# Substitutions in a nanobody against a MarR-type protein

The target is an HTH marR-type domain-containing protein from Katanobacteria.

Target sequence: MGKTREQSIQMLLEKLACIFRTVASNTEFPFKQNHLNKTQAHILFFVARSKNDIAVKDLAKALKITSGAVTQYLNELVTKGLVKREEDQKDRRILKITLTESTKKHFETFKKVYFSAVCPLFADLADGEINQIAALLGKIRTDF

Starting nanobody, numbered sequentially: EVQLVESGGGLVQAGGSLRLSCVASGITISNKIMAWYRQPPGNERDWVATITKLGTNYADSVKGRFTVSRDNAKNTLYLQMNSLEPEDTATYYCWDFRYEIWGQGTLVTVSS

Computed backbone of the complex, before any changes:
């Protein structure tokens, strides 16, 4: 008669996957001039999203790879002028990772165009409905 | 090599029209995200318009006056600018989302 909890979760996951594919098909991966692989792109976006200082260990944890692998990817990003490293004042063995100023400007340009491309997909939702969906999704744990 | 080359700028009186062109080489622009920006004298670059496979979007300051289009056969992006105002005076740049490259720009001067 009614849907089980498992059936409802399955339907939700299928709709999220469809939305993600639709957004992806209407957008493209940027930074093609820089020849980034997927992991380097993930690092770059992770640093760009972060409100706090990012260390190598934070990236290693987030990407589930070794700190040595993170350091190797970061060397290439630094060489390309996309990120920079600074010593942590509290522990000089820890390097903080930040975007270069030119990369920050590229992200501002990217964000403007990206949202102008994506926003029309949500035109049938009122602002309140968008906020409700975001709040409900926020209850889902992703920190395991 | 990926290049974008803008042209069609010049001096025009307020109320006039211009069409800018951006010829792309080394990439295909059909159905790709492209944008126009402008840099007024002494100011930062401002977003003007975006074109995607789903449609176009415009900055509020140019809505109803500017139209973005493209000619896939010529691999060229256009910006039709009507009802020009002195505030539209700027160097206009096209921009590719994928490669994040700019053209050299084309100067538009709107006299009162």
């Amino acid at each position: 008669m009614g849907k089980t909890r498992e059936q409802s979760i399955q339907m939700l996951l299928e709709k999220l996957a469809c939305i993600f594919r639709t957004v992806a098909s209407n957008t493209e991966f940027p930074f093609k001039q820089n020849h980034l692989n997927k992991t380097q792109a993930h690092i770059l976006f992770f640093v760009a999203r972060s409100k706090n200082d990012i260390a190598v260990k934070d990236l290693a944890k987030a990407l589930k790879i070794t700190s040595g692998a993170v350091t190797q990817y970061l060397n290439e990003l630094v060489t390309k002028g996309l990120v920079k490293r600074e010593e942590d004042q509290k522990d000089r063995r820890i390097l903080k990772i930040t975007l270069t100023e030119s990369t920050k400007k590229h992200f501002e340009t990217f964000k403007k165009v990206y949202f102008s491309a994506v926003c029309p997909l949500f035109a049938d939702l009122a602002d309140g409905e968008i906020n409700q969906i975001a709040a409900l999704l926020g209850k889902i744990r992703t920190d395991f | 090599e990926v290049q974008l080359v803008e042209s069609g700028g010049g001096l025009v009186q307020a109320g006039g029209s211009l069409r800018l062109s951006c010829v792309a080489s080394g990439i295909t622009i059909s159905n790709k995200i492209m944008a126009w920006y402008r840099q007024p004298p002494g100011n930062e670059r401002d977003w003007v318009a975006t074109i995607t496979k789903l449609g176009t979007n415009y900055a509020d300051s140019v809505k109803g006056r500017f139209t973005v289009s493209r000619d896939n056969a010529k691999n060229t992006l256009y910006l039709q600018m009507n009802s020009l105002e002195p505030e539209d005076t700027a160097t206009y740049y096209c921009w590719d989302f994928r490669y994040e490259i700019w053209g050299q720009g084309t100067l538009v001067t709107v006299s009162s």

All structures and outcomes here are computed predictions, not assay measurements.

## E100->N

E100->N, in CDR3, is predicted to be advantageous and becomes the working design. The glutamate touches target P30 and F31 and hydrogen-bonds to the F31 backbone; the shorter, neutral asparagine instead lies against target H106. Nanobody I33 gains a backbone hydrogen bond to target E28, which may offset bonds lost elsewhere.

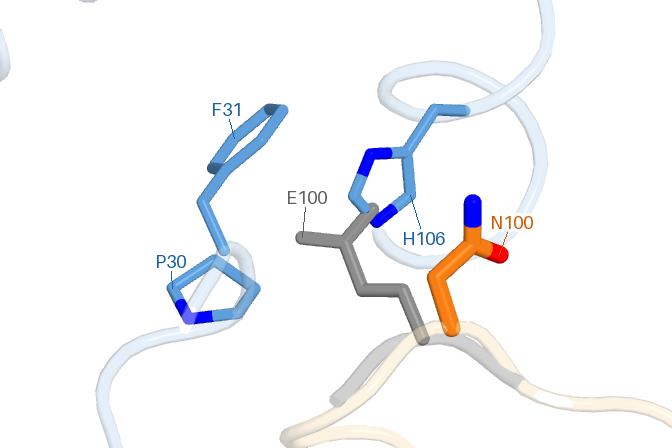
E100->N beside target P30, F31 and H106, with the old side chain gray, the new one orange and target residues blue. Throughout, dashed lines are the polar contacts of just the one model drawn; the description keeps to bonds found in a majority of the models.

## R98->N/N100->S

R98->N/N100->S scores far below the working design. N98 keeps the arginine's contacts with target E28 and K32 and adds hydrogen bonds, while S100 trades target H106 for F110. Removing a positive charge near E28 may be costly, though the substitutions are not separated.

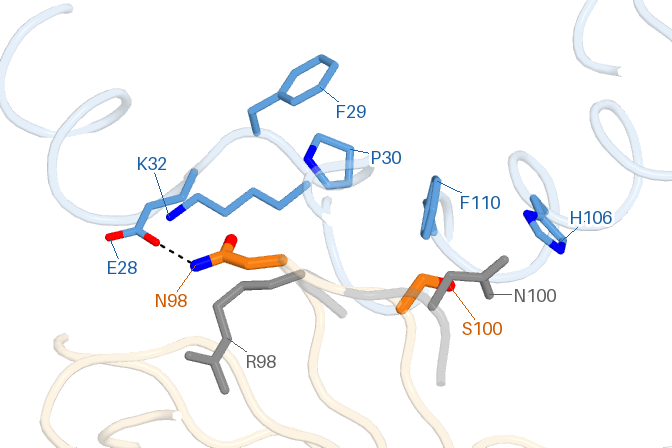
R98->N/N100->S near target E28, P30, K32, H106 and F110.

## L54->Y/N100->E

L54->Y/N100->E is expected to hurt. In CDR2, Y54 keeps the leucine's contact with target N26 but loses L121. The restored glutamate regains target P30 and F31, yet nanobody I33 loses its bond to target E28, reversing the earlier gain.

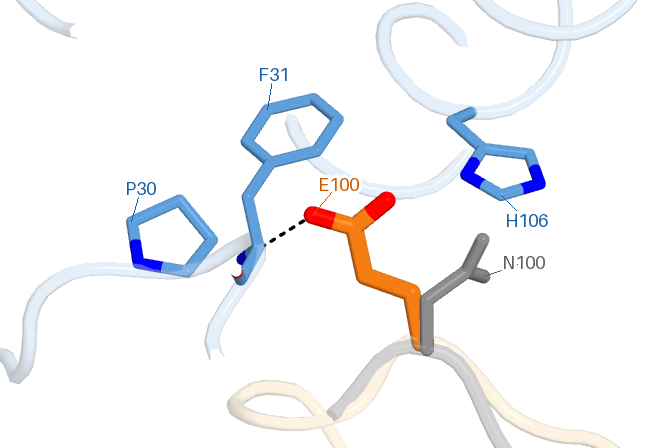
N100->E beside target P30, F31 and H106.

## L54->F/Y99->R

L54->F/Y99->R is predicted to be severely damaging. The original leucine rests on target N26 and L121, and the tyrosine on target K32 and Q33. The mutant cannot be placed reliably on the target, so its contacts offer no explanation.

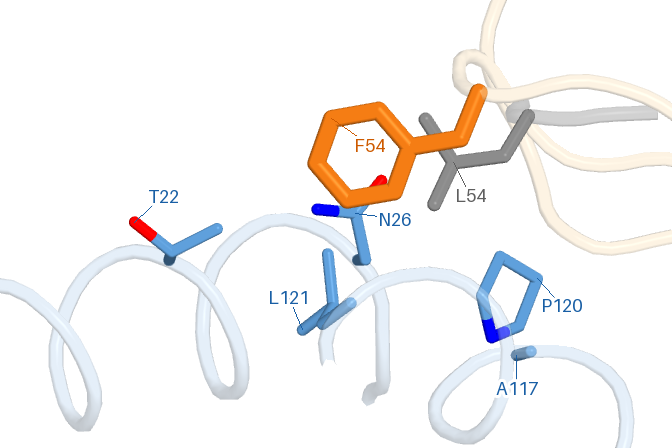
L54->F near target T22, N26, A117, P120 and L121.

## F97->Y/N100->Q

F97->Y/N100->Q scores below the working design. In CDR3, Y97 keeps the phenylalanine's contacts and hydrogen-bonds to the target E28 backbone, while Q100 leaves target H106 for P30 and F31. As with glutamate at 100, nanobody I33 loses target E28, suggesting that a longer side chain at 100 shifts the fit.

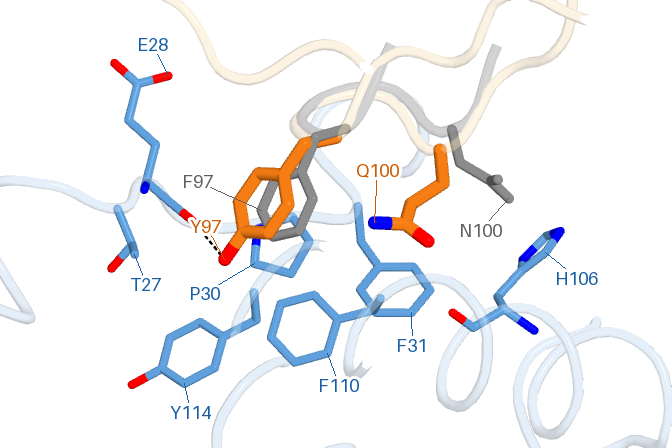
F97->Y/N100->Q near target E28, P30, F31, H106, F110 and Y114.

## F97->M/I101->Y

F97->M/I101->Y is predicted to strengthen binding, and both substitutions are carried forward. M97 exchanges target P30 for T27 while retaining E28, F110, V113 and Y114; a flexible chain may fit this largely hydrophobic patch better than a ring. I101 only grazes target Q33 and Y101 makes no lasting contact, but an indirect contribution remains possible.

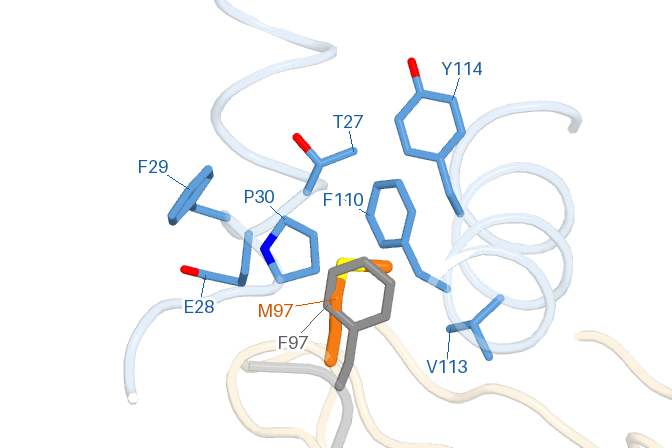
F97->M among target T27, E28, P30, F110, V113 and Y114.

## I33->F/N100->S

I33->F/N100->S is expected to hurt badly. In the working design, CDR1 residue I33 sits against target N26 and T27, while N100 touches target H106 and bonds to Q33 through its backbone. A ring at 33 may be too bulky, but no dependable arrangement emerges to show this.

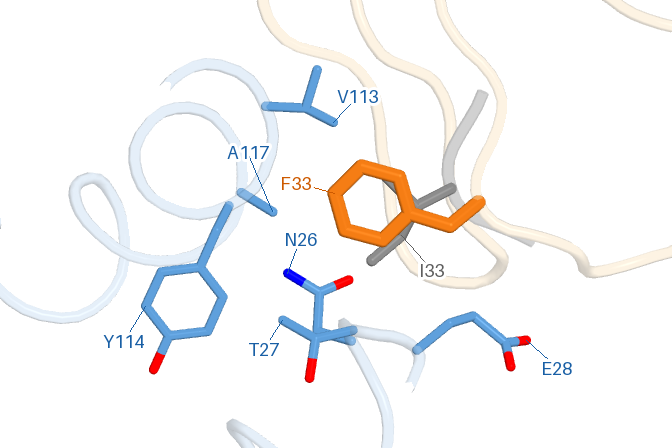
I33->F near target N26, T27, E28, V113 and A117.

## Y99->R

Y99->R alone is predicted to weaken binding greatly. The tyrosine's packing against target K32 and Q33 gives way to a backbone hydrogen bond with Q33, and nanobody R98 loses its backbone bond to target K32. A positive charge probably suits that lysine poorly, which could also account for the earlier L54->F/Y99->R result.

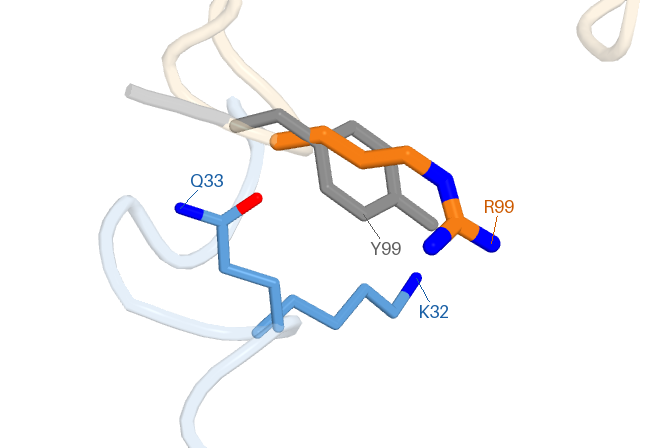
Y99->R beside target K32 and Q33.

## R98->L/N100->S

R98->L/N100->S is predicted to be highly damaging. L98 still touches target E28 and K32 but loses the backbone pairing with the latter. S100 abandons target H106 and Q33 for the P30 backbone, and the salt bridge from nanobody K32 to target E28 disappears. Both replacements of R98 come with S100, so their own cost is unknown.

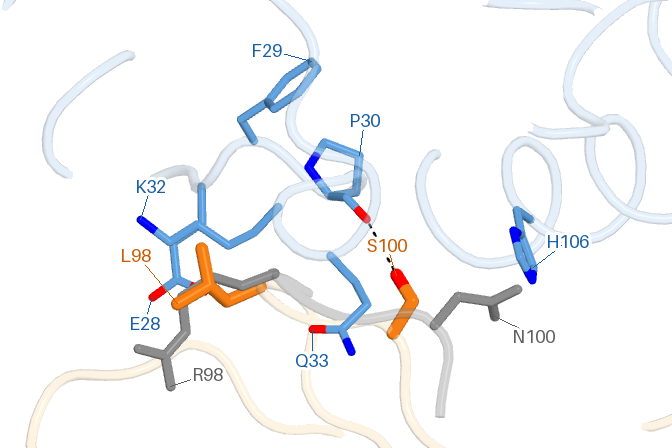
R98->L/N100->S near target E28, P30, K32, Q33 and H106.

## T50->R/N57->S

T50->R/N57->S scores far below the working design. Both original CDR2 residues hydrogen-bond to target S116, with N57 reaching its backbone. Arginine may crowd the site and serine may fall short, although the modelled complex is too uncertain to tell.

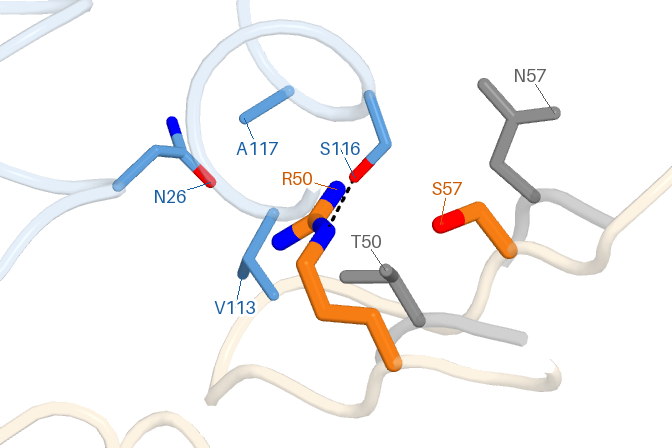
T50->R/N57->S near target V113, S116 and A117.

## M97->F/N100->D

M97->F/N100->D is expected to hurt considerably. F97 returns from target T27 to P30, and D100 keeps target H106 but loses the backbone bond to Q33. These modest shifts do not explain so large a drop; the added negative charge may contribute.

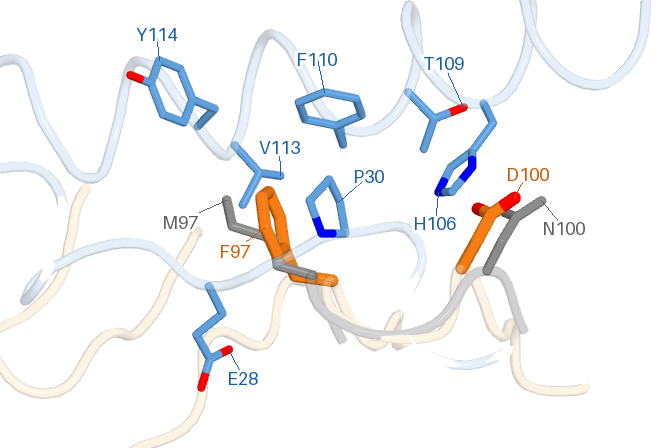
M97->F/N100->D near target E28, P30, H106, F110, V113 and Y114.

## T50->V/K53->F

T50->V/K53->F is predicted to weaken binding sharply. Valine matches threonine in size but lacks its hydroxyl, so it touches target S116 without the hydrogen bond, and nanobody N57 loses its packing there. F53 lies against target S25 and N26, which the lysine only brushes. Both substitutions put nonpolar groups against polar ones, a plausible cost.

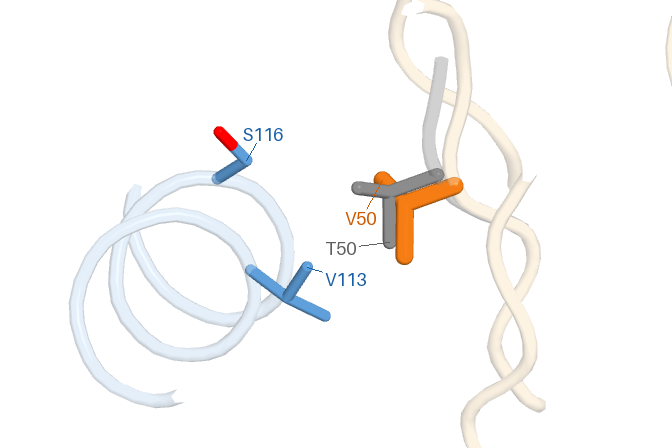
T50->V beside target V113 and S116.

## L54->V/Y99->W

L54->V/Y99->W is predicted to be tolerated, with no clear gain, and is not retained. The smaller V54 loses target L121 and scarcely reaches N26, while W99 preserves the tyrosine's packing on target K32 and Q33. An aromatic face appears to be what suits position 99.

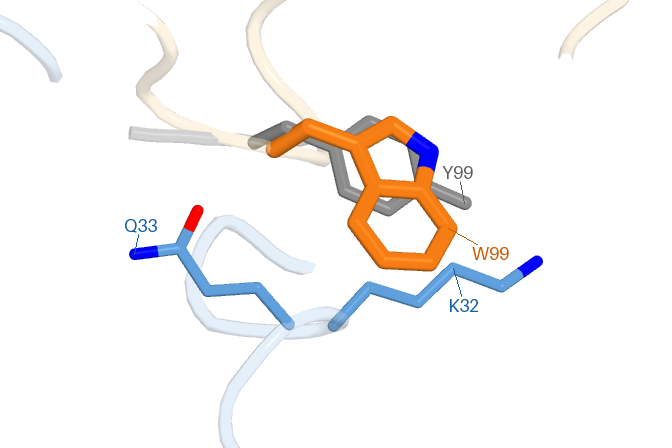
Y99->W beside target K32 and Q33.

## I33->K

I33->K is predicted to be very damaging. The lysine forms a salt bridge with target E28 and a hydrogen bond to the S25 backbone, but gives up T27. Meanwhile, nanobody K32 loses its own bridge to target E28, and nanobody A35 and M97 lose packing. The new charge seems to compete with its neighbor and disturb the fit.

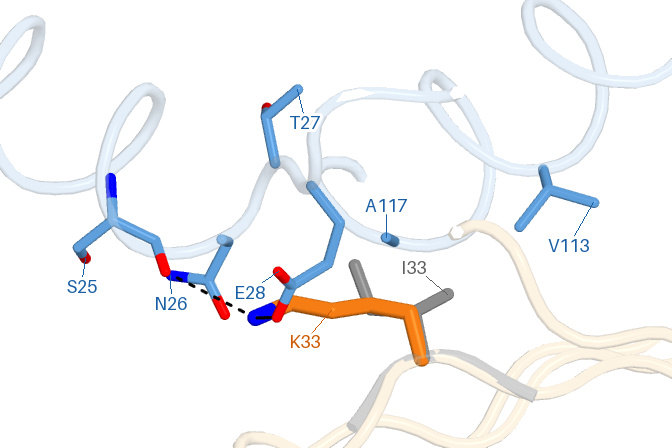
I33->K near target S25, N26, T27, E28 and V113.

## T52->S/K53->R

T52->S/K53->R is expected to help, and this CDR2 mutant becomes the working design. S52 keeps the threonine's contact with target A117 and adds a hydrogen bond to its backbone, while R53 bonds to the backbone of target S25, which the lysine only skims. Nanobody T50 gains packing on target S116 and A117, so dropping a methyl group at 52 may let the loop settle closer.

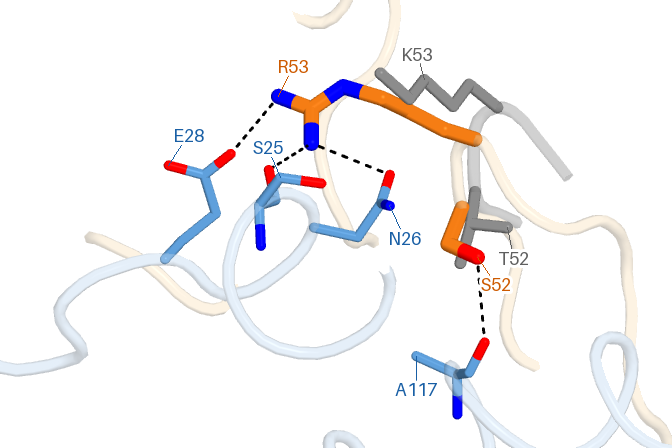
T52->S/K53->R near target S25, N26 and A117.

## R53->K

R53->K scores about level with the working design, which keeps its arginine. The lysine exchanges the bond to the target S25 backbone for contact with N26. That bond therefore looks dispensable, pointing to S52 as the likelier source of the preceding gain.

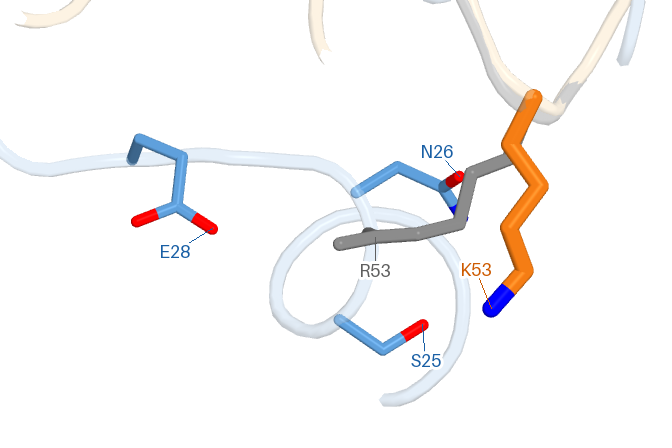
R53->K near target S25, N26 and E28.

## G55->P/T56->I

G55->P/T56->I is predicted to be neutral and is not carried forward. Both original CDR2 residues lie at the fringe of target P120; P55 packs against it, while I56 makes no persistent contact. Nanobody S52 loses target A117, perhaps cancelling any benefit.

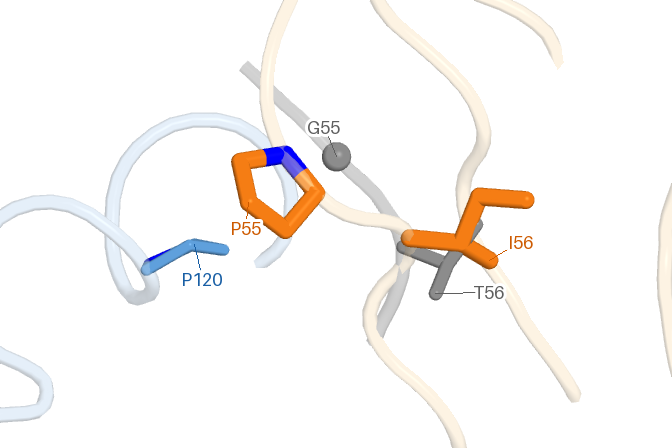
G55->P/T56->I beside target P120.

## The final design

The best design carries T52->S/K53->R/F97->M/N100 in place of E100, together with I101->Y. It scores far above the starting nanobody, and its interface is predicted with moderate confidence.

Final sequence: EVQLVESGGGLVQAGGSLRLSCVASGITISNKIMAWYRQPPGNERDWVATISRLGTNYADSVKGRFTVSRDNAKNTLYLQMNSLEPEDTATYYCWDMRYNYWGQGTLVTVSS

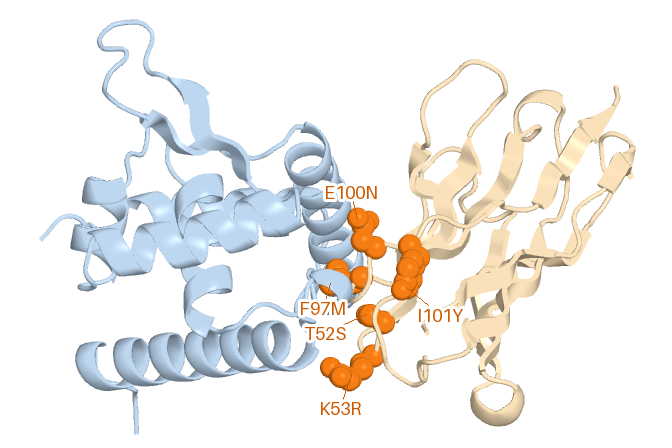
The final complex, with the target pale blue, the nanobody pale orange and side chains that differ from the start as orange spheres.

## What the predictions favor

Against the target helix spanning T109 to Y114, the predictions favor a hydrophobic surface. Methionine at nanobody position 97 meets target F110, V113 and Y114, supported by nanobody A35, Y37, W95 and W102, which were never varied. At target S116 and A117, they favor compact hydrogen-bonding side chains: the nanobody's T50, S52 and N57.

Along the target stretch from S25 to Q33, the preferred nanobody has K32 and R98 beside target E28, isoleucine at 33, arginine or lysine at 53, and tyrosine or tryptophan at 99. Asparagine at 100, against target H106, appears in all the best-scoring designs. Nanobody positions 54 to 56 seem more permissive, though large rings at 54 occur only in poorer mutants.

The clearest substitutions to avoid are lysine at 33 and arginine at 99, each predicted to be very damaging alone. Replacing T50, R98 or N100 also looks unfavorable, although that evidence comes mostly from paired substitutions. A new hydrogen bond or salt bridge does not ensure a predicted gain, particularly when neighboring contacts are lost.